# A minibinder at the strand edges of a C2 domain

The starting design is a 70-residue minibinder, modelled with its third strand lying against the C2 domain-containing protein of Anaeramoeba flamelloides.

Target sequence: MNNLYVRVIEAKGIHGADLGGKSDPYCVLKINDEEINKKRKKKGFEFAGKTSTKTKTLHPKWSETFILETIPGDEETDFLRVQLFDHDKVSNDDSIGMVKIPLSTFVNGQPHDGWYDIKPMKKEKAKGQIHLLVHYCPVGVPFVRRDF

Starting binder sequence: MEERLKEYLAKRFNVELKNVLPVEGTPLPFDKDFPYEFRILFLIKVGDDIEGVYLFVKVSKEAVKELESQ

Predicted structure:
């Protein structure tokens, strides 16, 4: 098993879906899209990352790190998906948008520190960027965090 | 059943049982076929530091039935 480490650092300029023009954002991270995940669900387990929920902000700062397992050899067809949601205590959570990045982007063994444009998942208006540190670690390669 | 799932996950991911934790706050997106969810804490050495990283896991009804038959 190869490991994909994802540090969700922050987002900025995201869409405000709450009354008052703010959001309570959190992220859900998965490998691949829903069709590929349905095939994998038959094996009895589904894996994800999920950040904490930040309250009333369009510039959430999480700095939370997750590990996702990857299947060696699928990097050319697999994606990292980071979906942002606005948590609503009264109703269902709304999508703020998503980022979908091919795993082939990360296979050079180096940490990738970058900002990604948030795109609509459905018909929502999505804007802003999310800051991710992503490191694809084959067996024996340690995770590298870019800290001070 | 939950305890048996925690023991299975702890063995599978080679972590201590105490590091197989409930999901707190906002749950993962609902899926009726996957009624159990956990977060697994990994302690990873990063340079001279120890960093906690998480994996969230949903468990299907089929996996539960298989564990119950053992």

Backbone hydrogen bonds join binder Tyr54 to target Thr65 and Ile67, binder Phe56 to target Ala48, binder Lys58 to target Glu46, and binder Ser60 to target Gly44. Beside them, the binder's helices and strands cover a hydrophobic patch formed by target Phe45, Phe47 and Ile67. At one end, binder Asp49 and Glu51 form salt bridges with target Arg145.

The structures, and every judgement that binding rises, falls or holds, come from computation rather than measurement. Each design carries mutations made in the template, meaning the best binder so far, and is compared with it.

## The central strand and its neighbouring loops

Tyrosine in place of Phe42, with tryptophan in place of Phe56, appears detrimental to predicted binding. Binder Tyr42 still rests on target Ile67. Binder Trp56 keeps the backbone bond to target Ala48, but its ring lies against target Ala48 and Lys50, giving up the contacts phenylalanine makes with target Gly49 and Phe66. The larger ring may fit less well, although the new hydroxyl at position 42 could also be responsible.

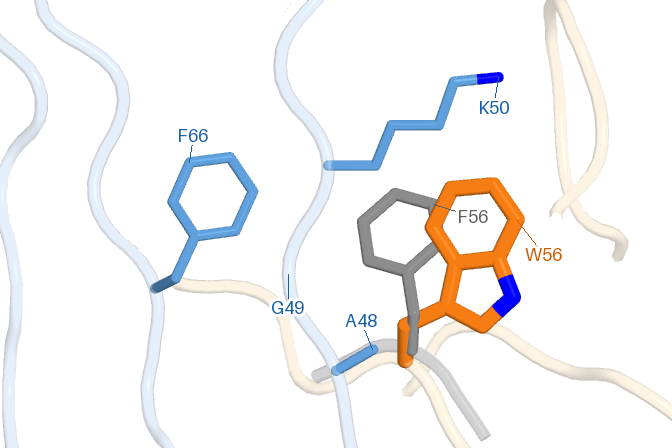
Tryptophan in place of Phe56 near target Ala48, Gly49, Lys50 and Phe66, with the old side chain gray, the new orange and the target blue. Here and below, any dashes link polar atoms that lie close in one sampled model; only those that persist from model to model count as bonds in the text.

Tyrosine in place of Phe34, with lysine in place of Leu55, seems to hurt modelled binding. In the template, binder Phe34 reaches from a loop to target Lys41, Phe45 and Glu46, while binder Leu55 sits against target Phe47 and Ile67. The variant cannot be placed reliably, so its contacts are unknown. A charged lysine would plausibly be costly to bury between those two hydrophobic residues.

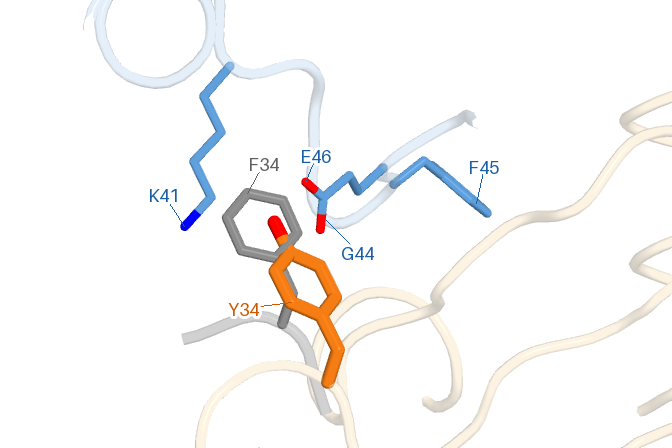
Tyrosine in place of Phe34, near target Lys41, Gly44, Phe45 and Glu46.

With tyrosine in place of Val59 and histidine in place of Ala63, predicted affinity declines steeply from the template. Both original side chains, one on the third strand and one on the second helix, touch target Phe45, and the alanine also meets target Gly44. No dependable arrangement emerges for the variant. Two rings may be too much for a space occupied by small residues.

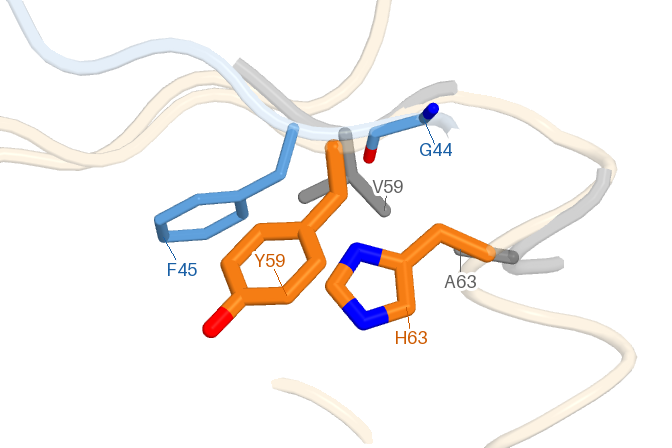
Tyrosine in place of Val59 and histidine in place of Ala63, beside target Gly44 and Phe45.

The variant with aspartate in place of Glu51 and isoleucine in place of Leu55 is predicted to lose much of its affinity. In the template, binder Glu51 pairs with target Arg7 and Arg145 and hydrogen-bonds to target Thr65. Aspartate shortens that reach, while isoleucine moves a branch closer to the backbone opposite target Phe47 and Ile67. The modelled complex is too uncertain to show which matters.

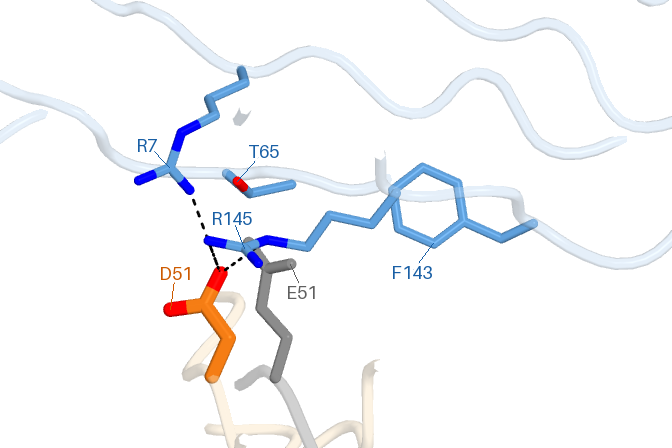
Aspartate in place of Glu51, near target Arg7, Thr65, Phe143 and Arg145.

Tyrosine in place of Phe34, with proline in place of Gly52, appears highly beneficial to predicted binding. Binder Tyr34 only grazes target Lys41, Gly44 and Glu46, and the proline, like the glycine, hardly reaches target Thr65. Binder Glu51 and Lys58 settle against target Thr65 and Glu46 respectively, while binder Thr26 loses its contacts with target Tyr26, Lys50 and Thr53.

These shifts do not readily explain so large a gain. Proline restricts a backbone that glycine leaves flexible and may hold the third strand in a suitable shape, but its effect is not isolated. Both mutations are carried forward in the new template.

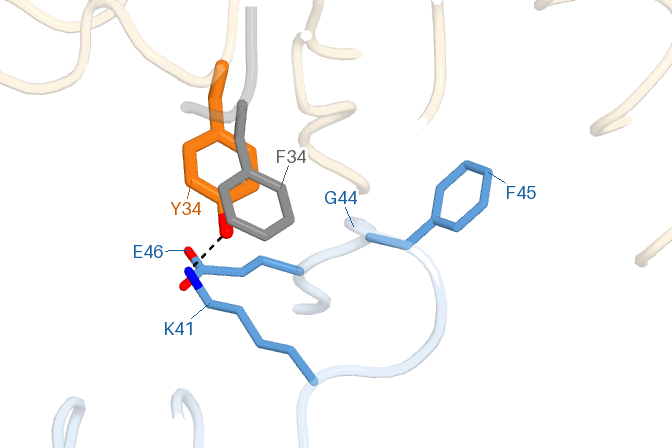
Tyrosine in place of Phe34, with target Lys41, Gly44, Phe45 and Glu46.

## Side chains along the paired backbone

Tyrosine in place of Phe30, with isoleucine in place of Lys58, seems to weaken computed binding. Binder position 30 lies in a loop and has no lasting target contact with either residue. Binder Ile58 retains the backbone bond to target Glu46 but loses the lysine's packing against it. A long, positive side chain may suit this acidic neighbour better.

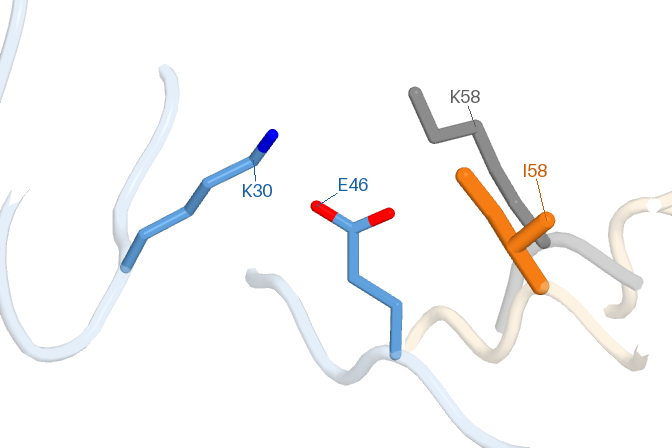
Isoleucine in place of Lys58, near target Lys30 and Glu46.

With aspartate in place of Phe30 and asparagine in place of Phe56, predicted affinity shows no real departure from the template, which is retained. Position 30 again stays clear of the target. Binder Asn56 keeps the backbone bond to target Ala48 and trades packing against target Gly49 and Lys50 for a hydrogen bond to the latter's backbone. That polar contact may compensate for the missing ring.

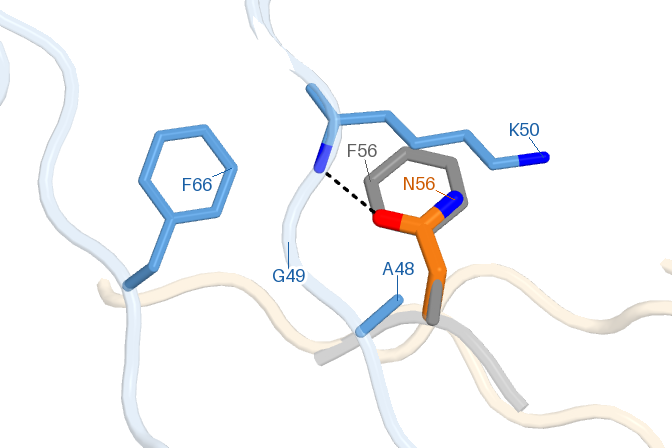
Asparagine in place of Phe56, near target Ala48, Gly49, Lys50 and Phe66.

The design with isoleucine in place of Phe30 and phenylalanine in place of Leu55 suffers a large loss of predicted affinity. Binder Ile30 makes no stable contact, and Phe55 meets target Phe47 and Ile67 just as leucine does. Nearby, however, binder Phe56 loses its packing against target Gly49, as does binder Lys58 against target Glu46. The bulkier residue may disturb how the strand sits.

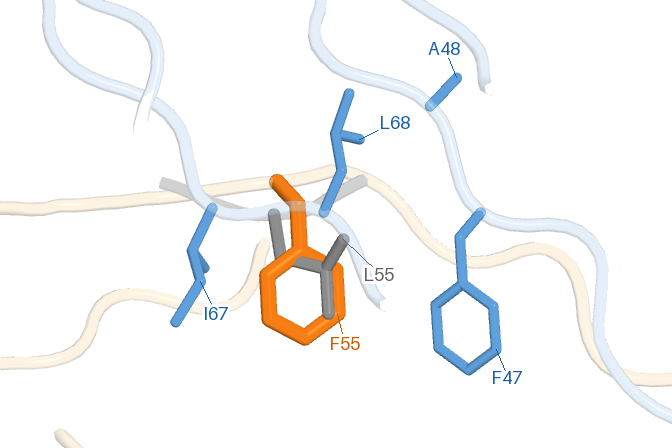
Phenylalanine in place of Leu55, near target Phe47, Ala48, Ile67 and Leu68.

## The hydrophobic patch and the arginines beside it

Serine in place of Phe13, with tryptophan in place of Glu51, appears severely detrimental to modelled binding. On the binder's first helix, serine cannot maintain the phenylalanine's contact with target Phe47. Binder Trp51 lies against target Arg7, Phe143 and Arg145 and still hydrogen-bonds to target Thr65, but the glutamate's salt bridges are gone. Lost hydrophobic cover, lost charge pairing or both could account for the fall.

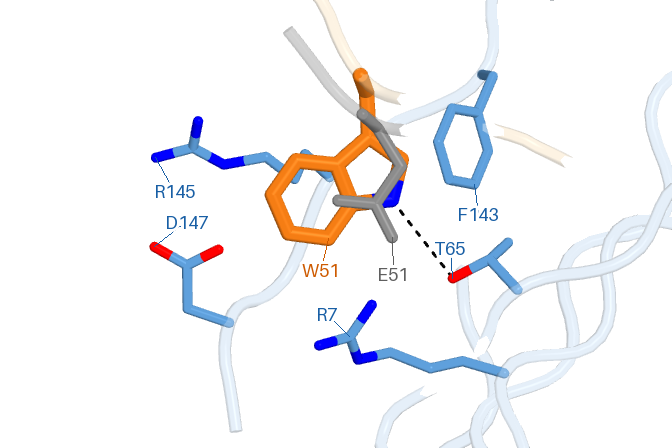
Tryptophan in place of Glu51, near target Arg7, Thr65, Phe143 and Arg145.

Phenylalanine in place of Val46, with asparagine in place of Ser60, seems to matter little for predicted binding, and neither is kept. On the second strand, binder Phe46 touches target Arg145 but not target Phe143, whereas valine touches both, and the salt bridge from binder Asp49 disappears. Binder Asn60 preserves the backbone pairing with target Gly44 but lacks the serine's additional hydrogen bond. The contacts do not show why these losses are tolerated.

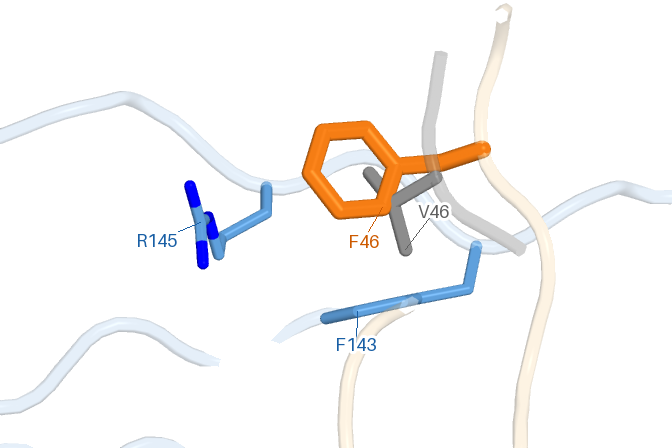
Phenylalanine in place of Val46, beside target Phe143 and Arg145.

With isoleucine in place of Val53 and asparagine in place of Val57, computed affinity drops far below that of the template. Binder Ile53 keeps the valine's partners, target Tyr5, Thr65, Phe66 and Ile67. Binder Asn57 touches target Phe47 but loses target Phe45. An amide against aromatic rings probably gives up water without finding good replacement hydrogen bonds, though crowding at position 53 cannot be excluded.

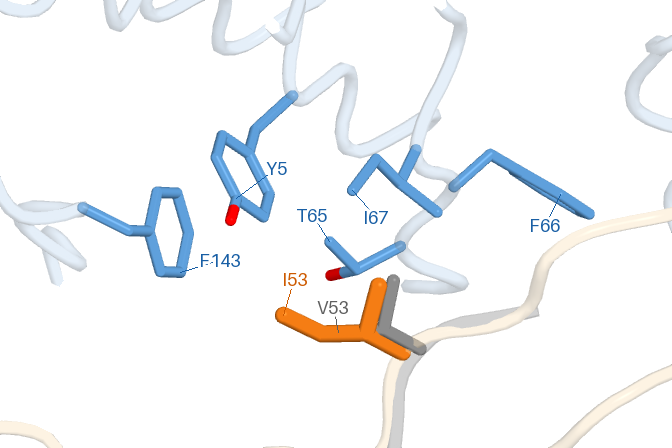
Isoleucine in place of Val53, near target Tyr5, Thr65, Phe66 and Ile67.

The variant with tryptophan in place of Ile44 and tyrosine in place of Asp49 is expected to lose affinity. On the second strand, binder Trp44 keeps the contact with target Tyr5 and adds target Phe143. Binder Tyr49 leans on target Arg145, where aspartate forms a salt bridge. The extra aromatic surface may not repay the lost charge pair, or may itself fit poorly.

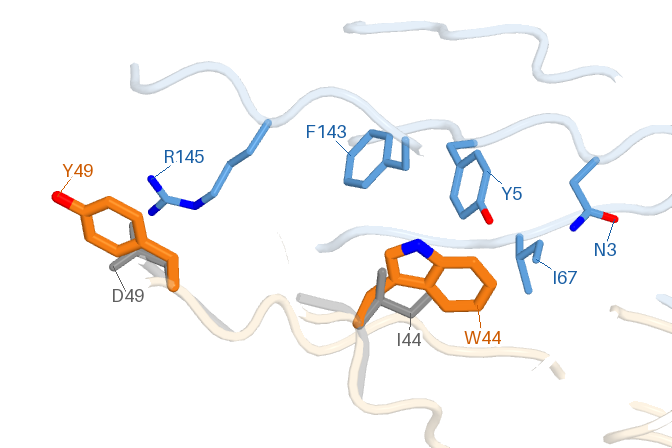
Tryptophan in place of Ile44 and tyrosine in place of Asp49, near target Tyr5, Phe143 and Arg145.

Threonine in place of Asp49, with phenylalanine in place of Leu55, appears strongly detrimental to predicted binding. The neutral threonine only brushes target Arg145, so the salt bridge is lost. Binder Phe55 still contacts target Phe47 and Ile67, while binder Ala63 loses touch with target Gly44. Phenylalanine at 55 now accompanies a large decline alongside two different mutations, which suggests that the site is too tight for it.

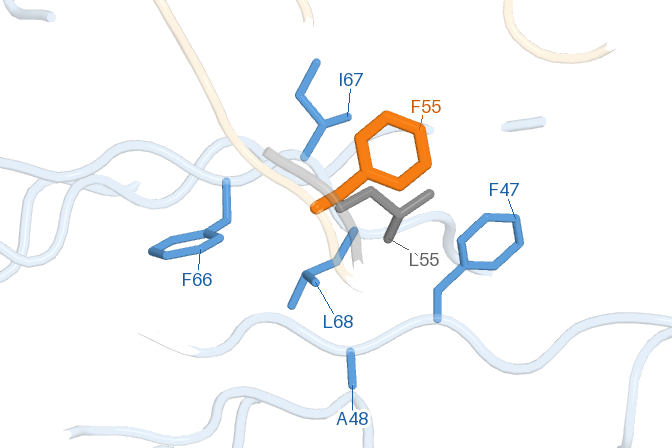
Phenylalanine in place of Leu55, with target Phe47, Ala48, Phe66, Ile67 and Leu68.

Threonine in place of Val57, with serine in place of Val59, seems to hurt computed binding badly. In the template both valines lie against target Phe45, and binder Val57 also meets target Phe47. The variant has no trustworthy placement. Since neither replacement adds bulk, the likely difficulty is that hydroxyl groups replace hydrocarbon over the aromatic patch.

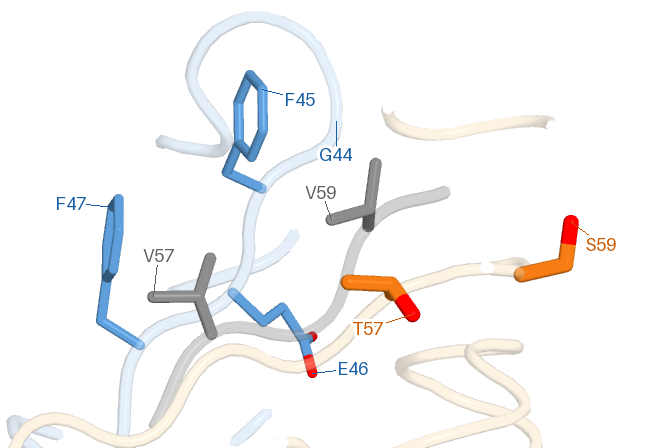
Threonine in place of Val57 and serine in place of Val59, laid onto the template's pose near target Gly44, Phe45, Glu46 and Phe47.

## The first helix and the second and third strands

With glutamate in place of Lys18 and isoleucine in place of Phe42, predicted affinity stays level with the template, which remains unchanged. Binder position 18, in a loop, has no persistent target contact with either charge. Binder Ile42 only skims target Ile67, suggesting that the phenylalanine's fuller contact is dispensable here.

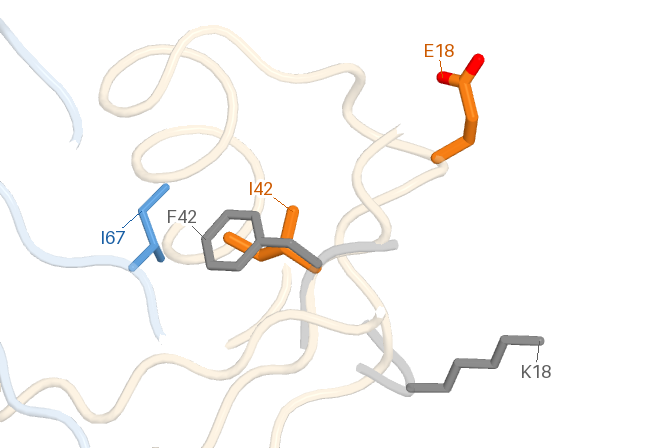
Isoleucine in place of Phe42 and glutamate in place of Lys18, shown with target Ile67.

The design with glutamate in place of Tyr8 and aspartate in place of Glu51 gains predicted affinity and becomes the template. Binder Glu8 still lies against target Phe45, and its first-helix neighbours Leu5 and Arg12 now join it. Binder Asp51 keeps the salt bridge to target Arg145 but gives up target Arg7 and Thr65.

Closer seating of the helix may explain the gain, though neither mutation is tested alone. Aspartate at 51 is evidently acceptable in this setting. That casts suspicion on isoleucine at 55 in the earlier pairing, with the caution that the template has since changed.

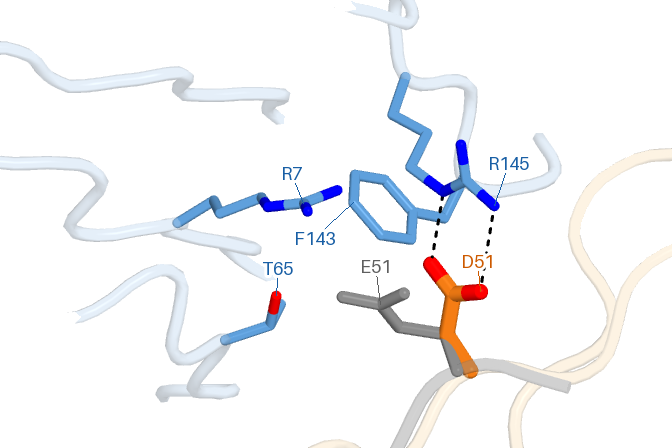
Aspartate in place of Glu51, with target Arg7, Thr65, Phe143 and Arg145.

Isoleucine in place of Phe42, with alanine in place of Leu55, appears detrimental to modelled binding. Both new side chains scarcely reach target Ile67, and the alanine loses target Phe47. Binder Phe13 and Ile44 also lose their contacts with target Leu68 and Tyr5 respectively. Because isoleucine at 42 is tolerated in an earlier design, a gap left by the leucine is the likelier cause.

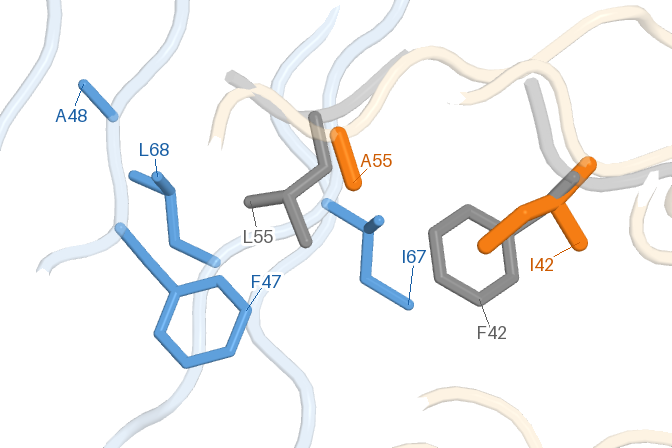
Alanine in place of Leu55 and isoleucine in place of Phe42, near target Phe47, Ala48, Ile67 and Leu68.

Isoleucine in place of Phe42, with alanine in place of Val46, seems to weaken predicted binding. Binder Ile42 again makes only glancing contact with target Ile67. Binder Ala46 keeps target Phe143 but no longer reaches target Arg145. Valine and phenylalanine both touch that arginine and fare similarly, so position 46 may need enough bulk to do so.

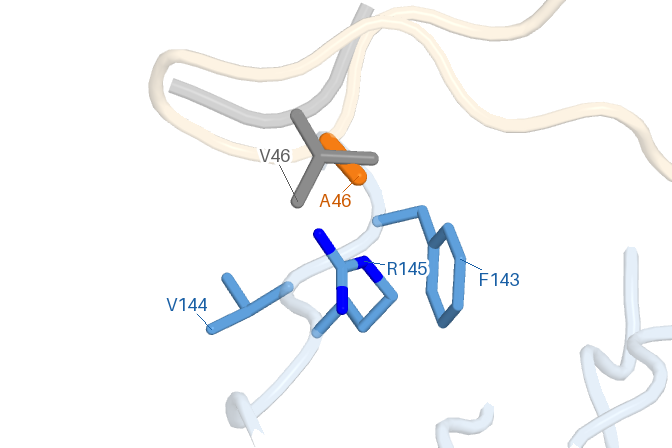
Alanine in place of Val46, near target Phe143, Val144 and Arg145.

## The interface as a whole

The best design overall carries glutamate in place of Tyr8, tyrosine in place of Phe34, aspartate in place of Glu51 and proline in place of Gly52. It is predicted to bind far better than the starting design, and its interface is modelled with confidence.

Final binder sequence: MEERLKEELAKRFNVELKNVLPVEGTPLPFDKDYPYEFRILFLIKVGDDIDPVYLFVKVSKEAVKELESQ

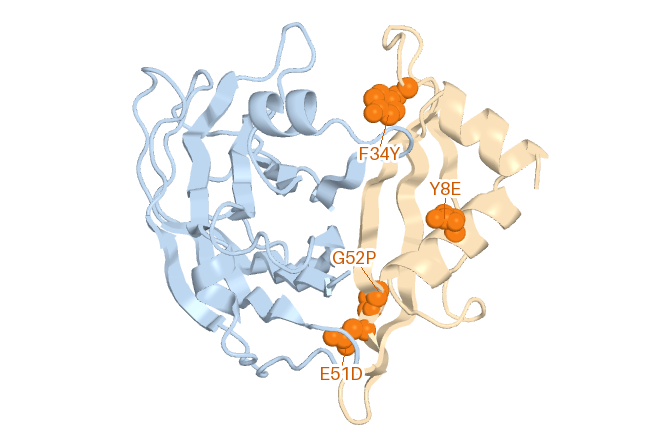
The final complex, with the target pale blue, the binder pale orange and the side chains that differ from the start as orange spheres.

The predictions favor a binder strand that pairs with the backbone of target Thr65, Ile67, Ala48 and Glu46 and lays moderately sized hydrophobic side chains over target Phe45, Phe47 and Ile67. Binder Val53, Leu55, Val57 and Val59 form this core, flanked by Phe13 and a small Ala63. At its edge, they favor acids at binder positions 49 and 51 facing target Arg145, more bulk than alanine at 46, and lysine over isoleucine at 58. Binder Tyr34 with Pro52, and Glu8 with Asp51, are favored as pairs. Binder positions 18, 30, 42, 56 and 60 each tolerate at least one substitution.

Because the mutations come in pairs, lessons about single positions remain inferences. The predictions argue most clearly against replacing binder Leu55, where charged, smaller, aromatic and differently branched residues all accompany declines. They also disfavor polar residues at binder positions 57 and 59, rings at 59 and 63 together, and exchanging the acids near target Arg145 for neutral side chains.